Q: The target is a bacterial methylated-DNA–protein-cysteine methyltransferase, with this sequence: MPTETTILISKQFQTPLCPMIAATTDRGICLLEMGSPERQDREHAELESAFDCLMTPGNHPLLDQLEAELMAYFTGDLQSFTVPLDTPATEWQRQVWNALSTIPYGQTVSYGQLAQQLDNPGGSRAVGLANGKNRVSIVIPCHRVIAADGTLHGYGGGLDRKRWLLDHEQLHSGAGLFTQ

The starting minibinder is: MSKEEKKKEALEKYKEELKEFANDPSLSNKELSELYYSFAVKMNKIDPDNIEIQREMFLLFVEVKRKRSQ

Co-folded model of the target and the binder:
């Protein structure tokens, strides 16, 4: 259980892709969200309930670290985030999000491949639902999961942003789109 | 000024400043990255849904960075 006091601090970041809202506890980042106002309000309420704590705007060293790592990510200078996470999750969500974090920068897997990795062959829909519930966009790389035929399905920030993230990573990975 | 005019002006200024980095080794790669990031954020504020212009800006930045390492 938490110690004596849990804090929940939020901050909005401006990024090349969109404005994002981030939040942290003293233990780690619990939110990085780019979706609709309704989605942001839902995440806000879920986090306040999970931590039994009001979310307040402010500054925090972990938000400073996240902002610096995001800048490095968008400039192509960072492939692996190091900021700690403190994300409320069901056991299934935890399993899926941990598996997402193993997908290398610049690579993708299918929903079916991820389901098979989790010993749930045929569970592509369940993987997709948990993938869509990701609270910490980009850092937990839910954008790296695509359909088996290569088409993009669902992303909280929209499919254009999902494609941007994939193209960005492939350019810097040397895996195929790099023509320079 | 219209959205399209703001986009064109910002992109032209960005390209002009990138040219300075391409030609001046005393400017740092950190400053180049900061230039790209600041203009990309500005462009997102002008036209949040235009992902293609964000891709163009990033590719130009990468090309300048590559030339500076030669």
């Amino acid at each position: 259980m938490p110690t004596e006091t849990t804090i929940l601090i939020s901050k909005q970041f401006q990024t090349p892709l969109c404005p994002m809202i981030a939040a942290t506890t003293d233990r780690g980042i619990c939110l990085l969200e780019m979706g609709s106002p309704e989605r942001q309000d839902r995440e806000h309420a879920e986090l306040e309930s999970a931590f039994d704590c009001l979310m307040t705007p402010g500054n925090h060293p972990l938000l400073d670290q996240l902002e610096a790592e995001l800048m490095a990510y968008f400039t192509g200078d960072l492939q692996s985030f190091t900021v700690p996470l403190d994300t409320p999750a069901t056991e299934w969500q935890r399993q899926v999000w941990n598996a997402l974090s193993t997908i290398p920068y610049g690579q993708t897997v299918s929903y079916g491949q991820l389901a098979q990795q989790l010993d749930n062959p045929g569970g592509s829909r369940a993987v997709g639902l948990a993938n869509g519930k990701n609270r910490v966009s980009i850092v937990i790389p839910c954008h790296r999961v695509i359909a088996a035929d290569g088409t993009l399905h669902g992303y909280g920030g929209g499919l254009d942003r999902k494609r941007w993230l994939l193209d960005h990573e492939q350019l810097h990975s040397g895996a195929g789109l790099f023509t320079q | 000024m219209s959205k399209e005019e703001k986009k064109k002006e910002a992109l032209e200024k960005y390209k002009e400043e990138l040219k300075e980095f391409a030609n001046d080794p005393s400017l740092s790669n950190k400053e180049l990255s900061e230039l790209y990031y600041s203009f990309a954020v500005k462009m997102n504020k002008i036209d949040p849904d235009n992902i293609e212009i964000q891709r163009e800006m990033f590719l130009l930045f990468v090309e300048v960075k590559r030339k500076r390492s030669q």

A: All structures and binding changes here are computed by a model, not measured.

Q: Should the binder's Asp49→Glu go into affinity maturation?

A: Yes; it is predicted to boost binding. Both acids form a salt bridge from this loop to the target's Arg161, so that contact alone doesn't explain the gain. Glutamate's extra reach may let the binder settle differently: its Asn44 gains a hydrogen bond to the backbone of target Pro16, and its Val62 meets target Phe178. The edit is carried forward.

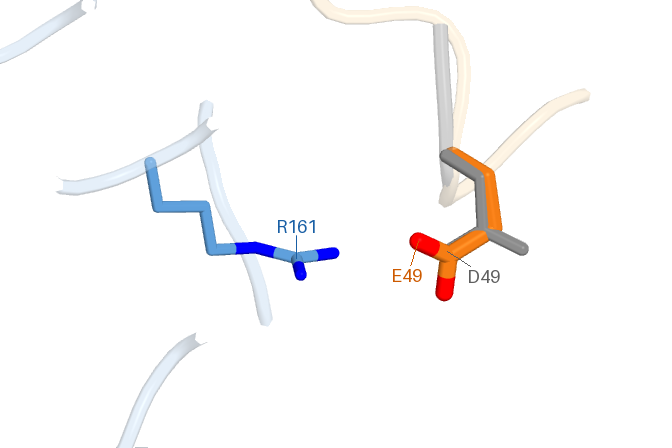
Asp49→Glu beside the target's Arg161, with the old side chain gray, the new one orange and target residues blue. Dashes in these pictures mark polar contacts in a single prediction; the text goes by what most predictions agree on, which may be fewer bonds.

Q: How does Asn44→Val, in the binder's second helix, rate?

A: Neutral, by prediction. Asparagine hydrogen-bonds to the target backbone at Pro16 and Leu17, whereas valine lies against Pro16, Leu17 and Cys18. The binder's Gln54 also loses its hold on Pro16. Added nonpolar contact may just offset the lost hydrogen bonds. Asn44 stays.

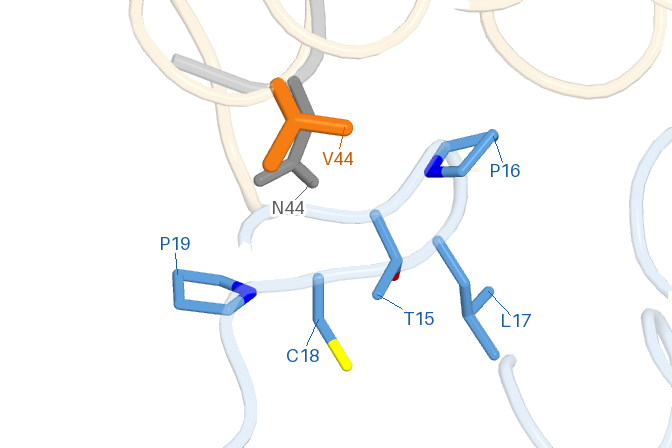
Asn44→Val with the target's Pro16, Leu17 and Cys18.

Q: Does the Phe58→His variant hold the target as well as the best design so far?

A: Yes, just as well in the model. Phenylalanine, in the binder's third helix, rests on the target's His168, Leu171 and His172. Histidine hydrogen-bonds to both target histidines and reaches Trp164, but leaves Leu171. The exchange appears even, and it is not adopted.

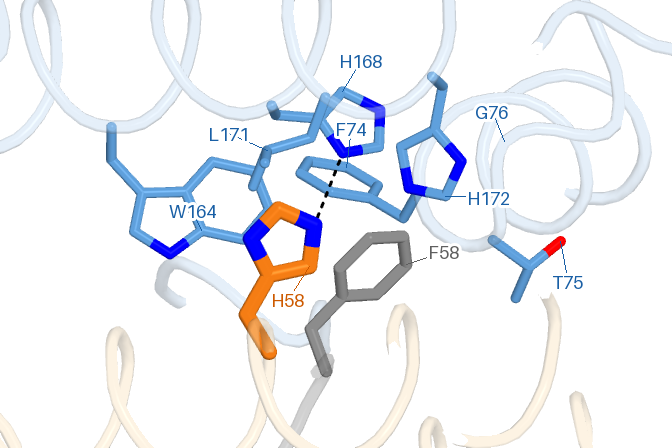
Phe58→His among the target's Trp164, His168, Leu171 and His172.

Q: Does Phe58→Met retain, exceed or fall short of the binding of the best design so far?

A: It is predicted to exceed it. Methionine keeps the target's His168 and Leu171, gives up His172, and adds Trp164 and Asp167. A flexible, nonpolar chain probably follows this helical surface better than a rigid ring. Nearby, binder Leu59 meets Leu171 and binder Phe61 takes over His172, although binder Asn44 loses contacts with the target's Pro16 and Leu17. Met58 is kept.

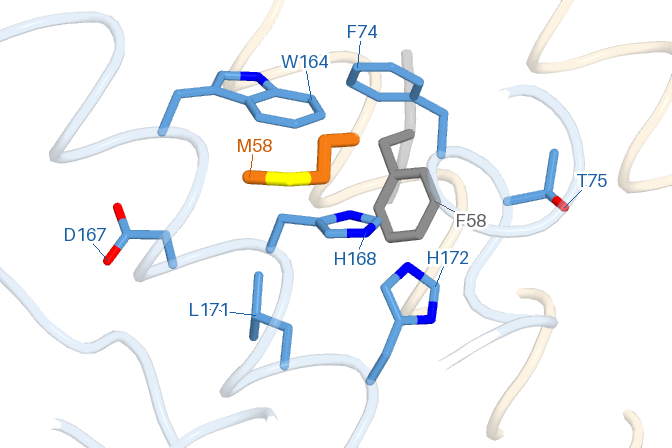
Phe58→Met with the target's Trp164, Asp167, His168 and Leu171.

Q: Is the reversal Glu49→Asp worth taking forward?

A: It is optional; predicted binding seems unaffected. The shorter acid makes no lasting contact with the target, so the salt bridge to Arg161 appears dispensable now that the binder has Met58. Glu49 remains.

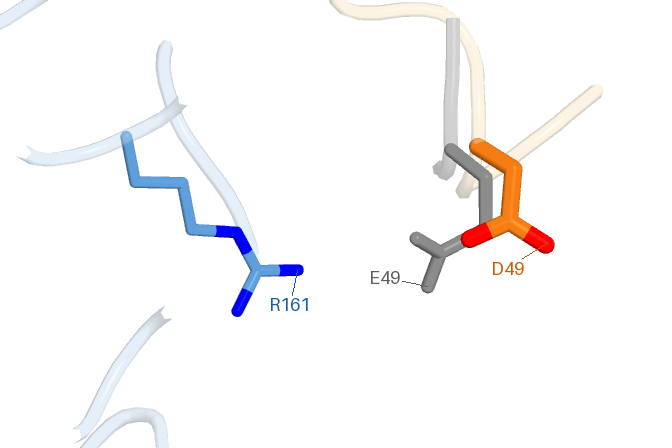
Glu49→Asp near the target's Arg161.

Q: How would you rate Tyr37→Phe in the second helix?

A: Most likely neutral for modelled binding. Tyrosine hydrogen-bonds to the backbone of the target's Gln14 and sits against Pro16, Met71 and Phe74. Phenylalanine loses that bond and Phe74, but keeps Pro16 and Met71 and touches Thr75. The ring seems to matter more than the hydroxyl. Tyr37 stays.

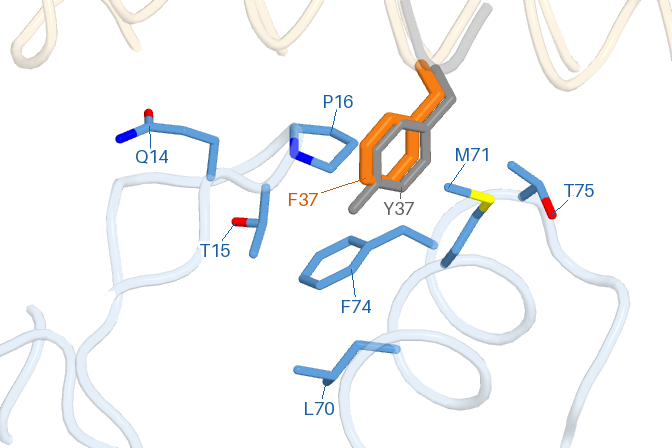
Tyr37→Phe with the target's Gln14, Pro16, Met71, Phe74 and Thr75.

Q: With Met58 in place, does the Asn44→Val variant hold on as well as the best design so far?

A: Yes, and even better, the model predicts. Here asparagine only grazes the target's Thr15, Leu17 and Cys18, while valine nestles against Pro16, Leu17, Cys18 and Pro19. Earlier, this edit cost hydrogen bonds; now it replaces a nearly idle side chain, which probably explains the different result. Val44 joins Glu49 and Met58.

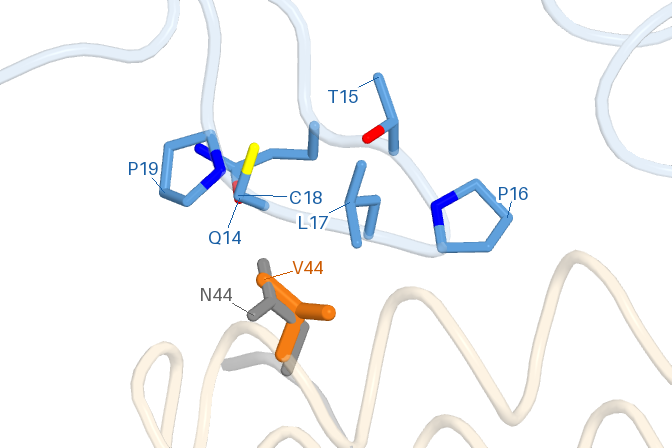
Asn44→Val along the target's Pro16, Leu17, Cys18 and Pro19.

Q: Does Tyr36→Asn match, exceed or fall short of the best design so far?

A: Its predicted binding falls far short. This second-helix tyrosine lies against the target's Pro16, whereas asparagine merely brushes Phe74 and Thr75. Aromatic rings pair well with proline, and a small polar amide probably cannot provide the same cover. New contacts from binder Pro48 and Lys65 do not compensate, and Tyr36 stays.

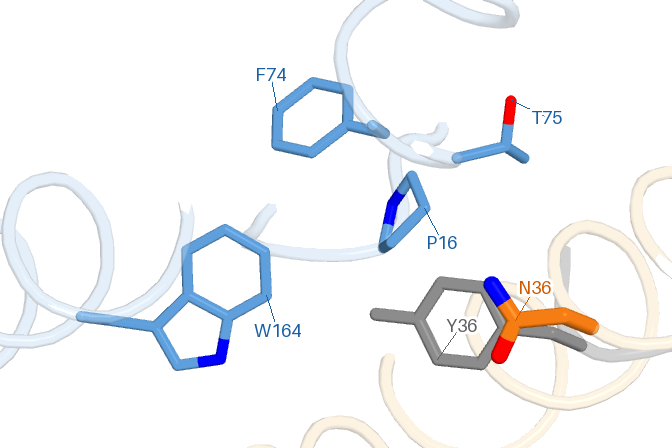
Tyr36→Asn near the target's Pro16, Phe74 and Thr75.

Q: Should Arg66→Lys, near the binder's C-terminus, go into affinity maturation?

A: Optional; the predictions show little change. Arginine hydrogen-bonds to the backbone of the target's Leu171, while lysine only skims Phe178. That peripheral bond seems to contribute little. Arg66 is left in place.

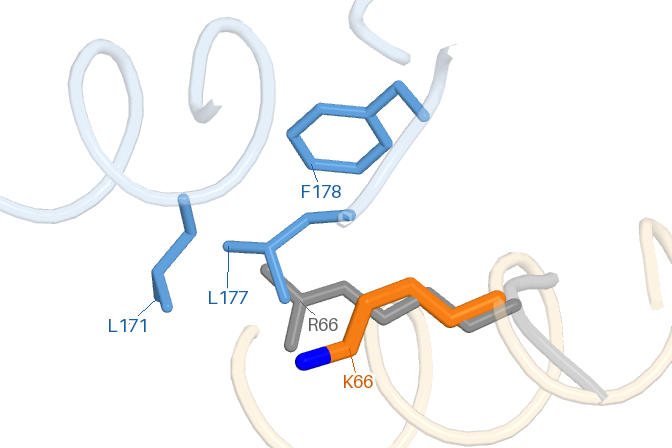
Arg66→Lys with the target's Leu171 and Phe178.

Q: How does Ile51→Arg, early in the third helix, rate?

A: Harmful to predicted binding. Isoleucine fits against the target's Asp160, Arg161 and Trp164. Arginine keeps only Asp160 and brings its positive charge close to Arg161. The binder also loses Glu49's salt bridge and Val44's contacts with target Leu17 and Pro19. Repulsion and poorer packing are the likely causes. Ile51 stays.

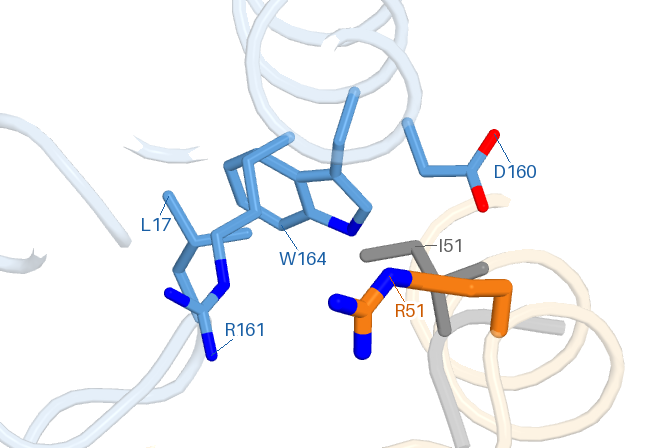
Ile51→Arg beside the target's Asp160, Arg161 and Trp164.

Q: Does the Val41→Thr variant keep its grip on the target?

A: Yes, just as well in the model. Threonine has nearly valine's shape, and from the second helix it preserves contact with the target's Gln14 and Thr15 while adding Pro16. These polar neighbors seem to accept either side chain. Val41 is retained.

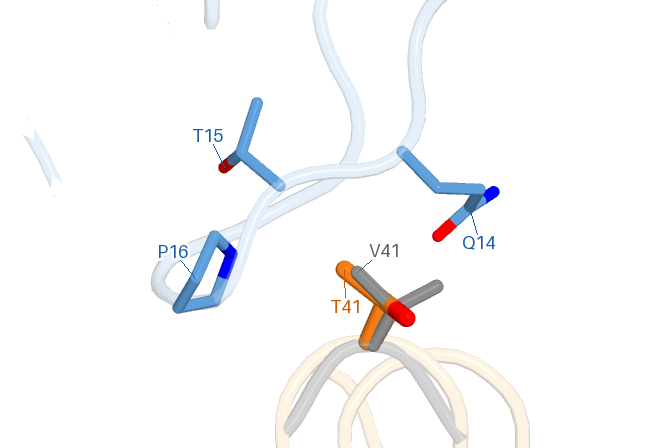
Val41→Thr against the target's Gln14, Thr15 and Pro16.

Q: Where does Glu49→Trp stand against the best design so far?

A: It is expected to retain the same binding. The salt bridge to the target's Arg161 gives way to an indole ring resting on that arginine. Aromatic faces can interact favorably with positive groups, though the lost bridge may simply matter little. Glu49 stays.

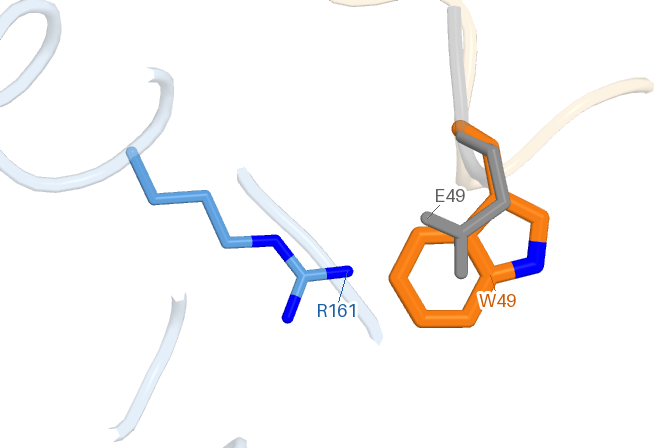
Glu49→Trp beside the target's Arg161.

Q: Should Gln54→Ile, in the third helix, go forward?

A: It is optional, with computed binding about level. Glutamine hardly reaches the target's Pro16, Leu17 and Trp164, and isoleucine makes firmer contact with the latter two. However, binder Val44 loses target Pro19 and binder Ile51 loses target Arg161, so the gains and losses may cancel. Gln54 remains.

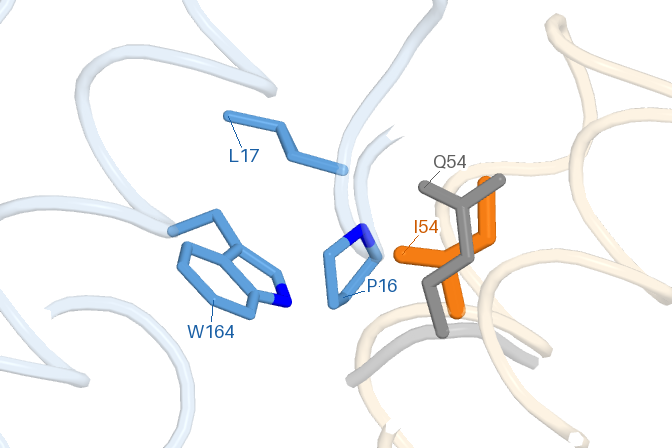
Gln54→Ile with the target's Pro16, Leu17 and Trp164.

Q: How would you rate Tyr37→Asp?

A: Very harmful, according to the predictions. In the best design so far, tyrosine covers the target's Pro16, Met71, Phe74 and Thr75. With aspartate the model finds no reliable binding arrangement, so its contacts cannot be described. Since phenylalanine was tolerated, the likely problem is replacing a ring with a short, charged group on a largely nonpolar patch. Tyr37 stays.

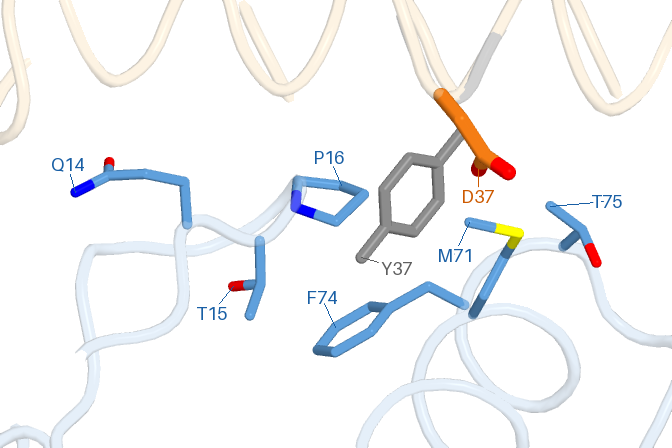
Tyr37→Asp laid onto the earlier design's pose, with the target's Pro16, Met71, Phe74 and Thr75.

Q: Does the Glu49→Phe variant hold on as well as the best design so far?

A: Yes, equally well by prediction. Phenylalanine gives up the salt bridge and scarcely contacts the target's Arg161, while the backbone of binder Pro48 gains a hydrogen bond to that arginine. This again suggests a tolerant loop position. Glu49 is kept.

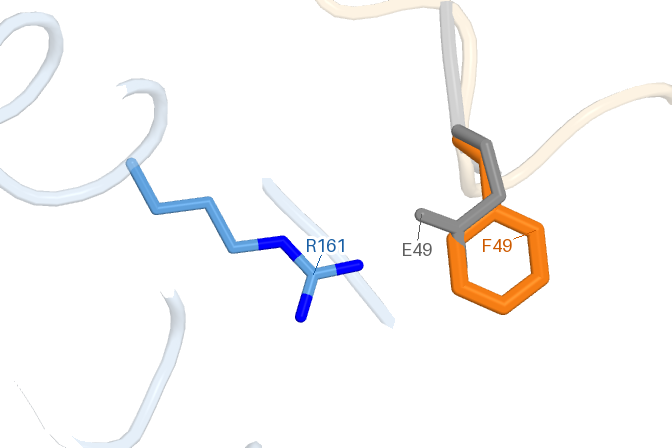
Glu49→Phe near the target's Arg161.

Q: Which design is best overall?

A: The one combining Asp49→Glu, Phe58→Met and Asn44→Val. It has a confidently modelled interface and is predicted to bind far better than the starting design.

Its sequence is: MSKEEKKKEALEKYKEELKEFANDPSLSNKELSELYYSFAVKMVKIDPENIEIQREMMLLFVEVKRKRSQ

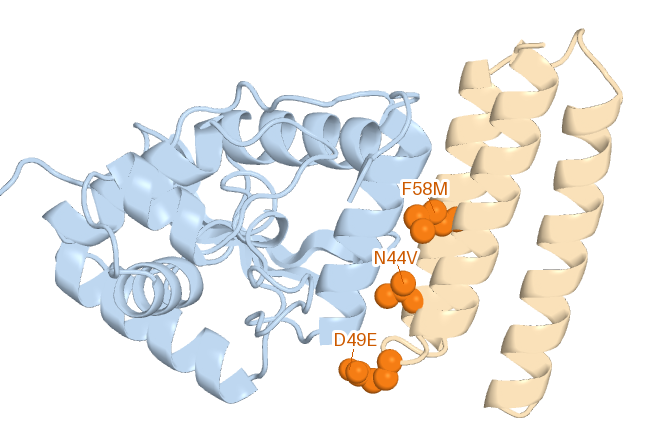
The final complex, with the target pale blue, the binder pale orange and the side chains that differ from the start as orange spheres.

Q: What does this target want from a binder?

A: The predictions favor nonpolar cover over two areas. Around the target's Pro16, they favor aromatic rings at binder positions 36 and 37, the latter also reaching Met71, and a compact valine at 44 once Met58 is present. Along the target helix bearing Trp164 and His168, they favor a nonpolar residue such as isoleucine at binder position 51 and a flexible methionine at 58.

Binder positions 41, 49, 54 and 66 tolerate the substitutions tried, and individual hydrogen bonds and salt bridges often appear expendable. The things to avoid are small polar or charged replacements for the rings at 36 and 37, and a positive charge at 51, next to the target's Arg161.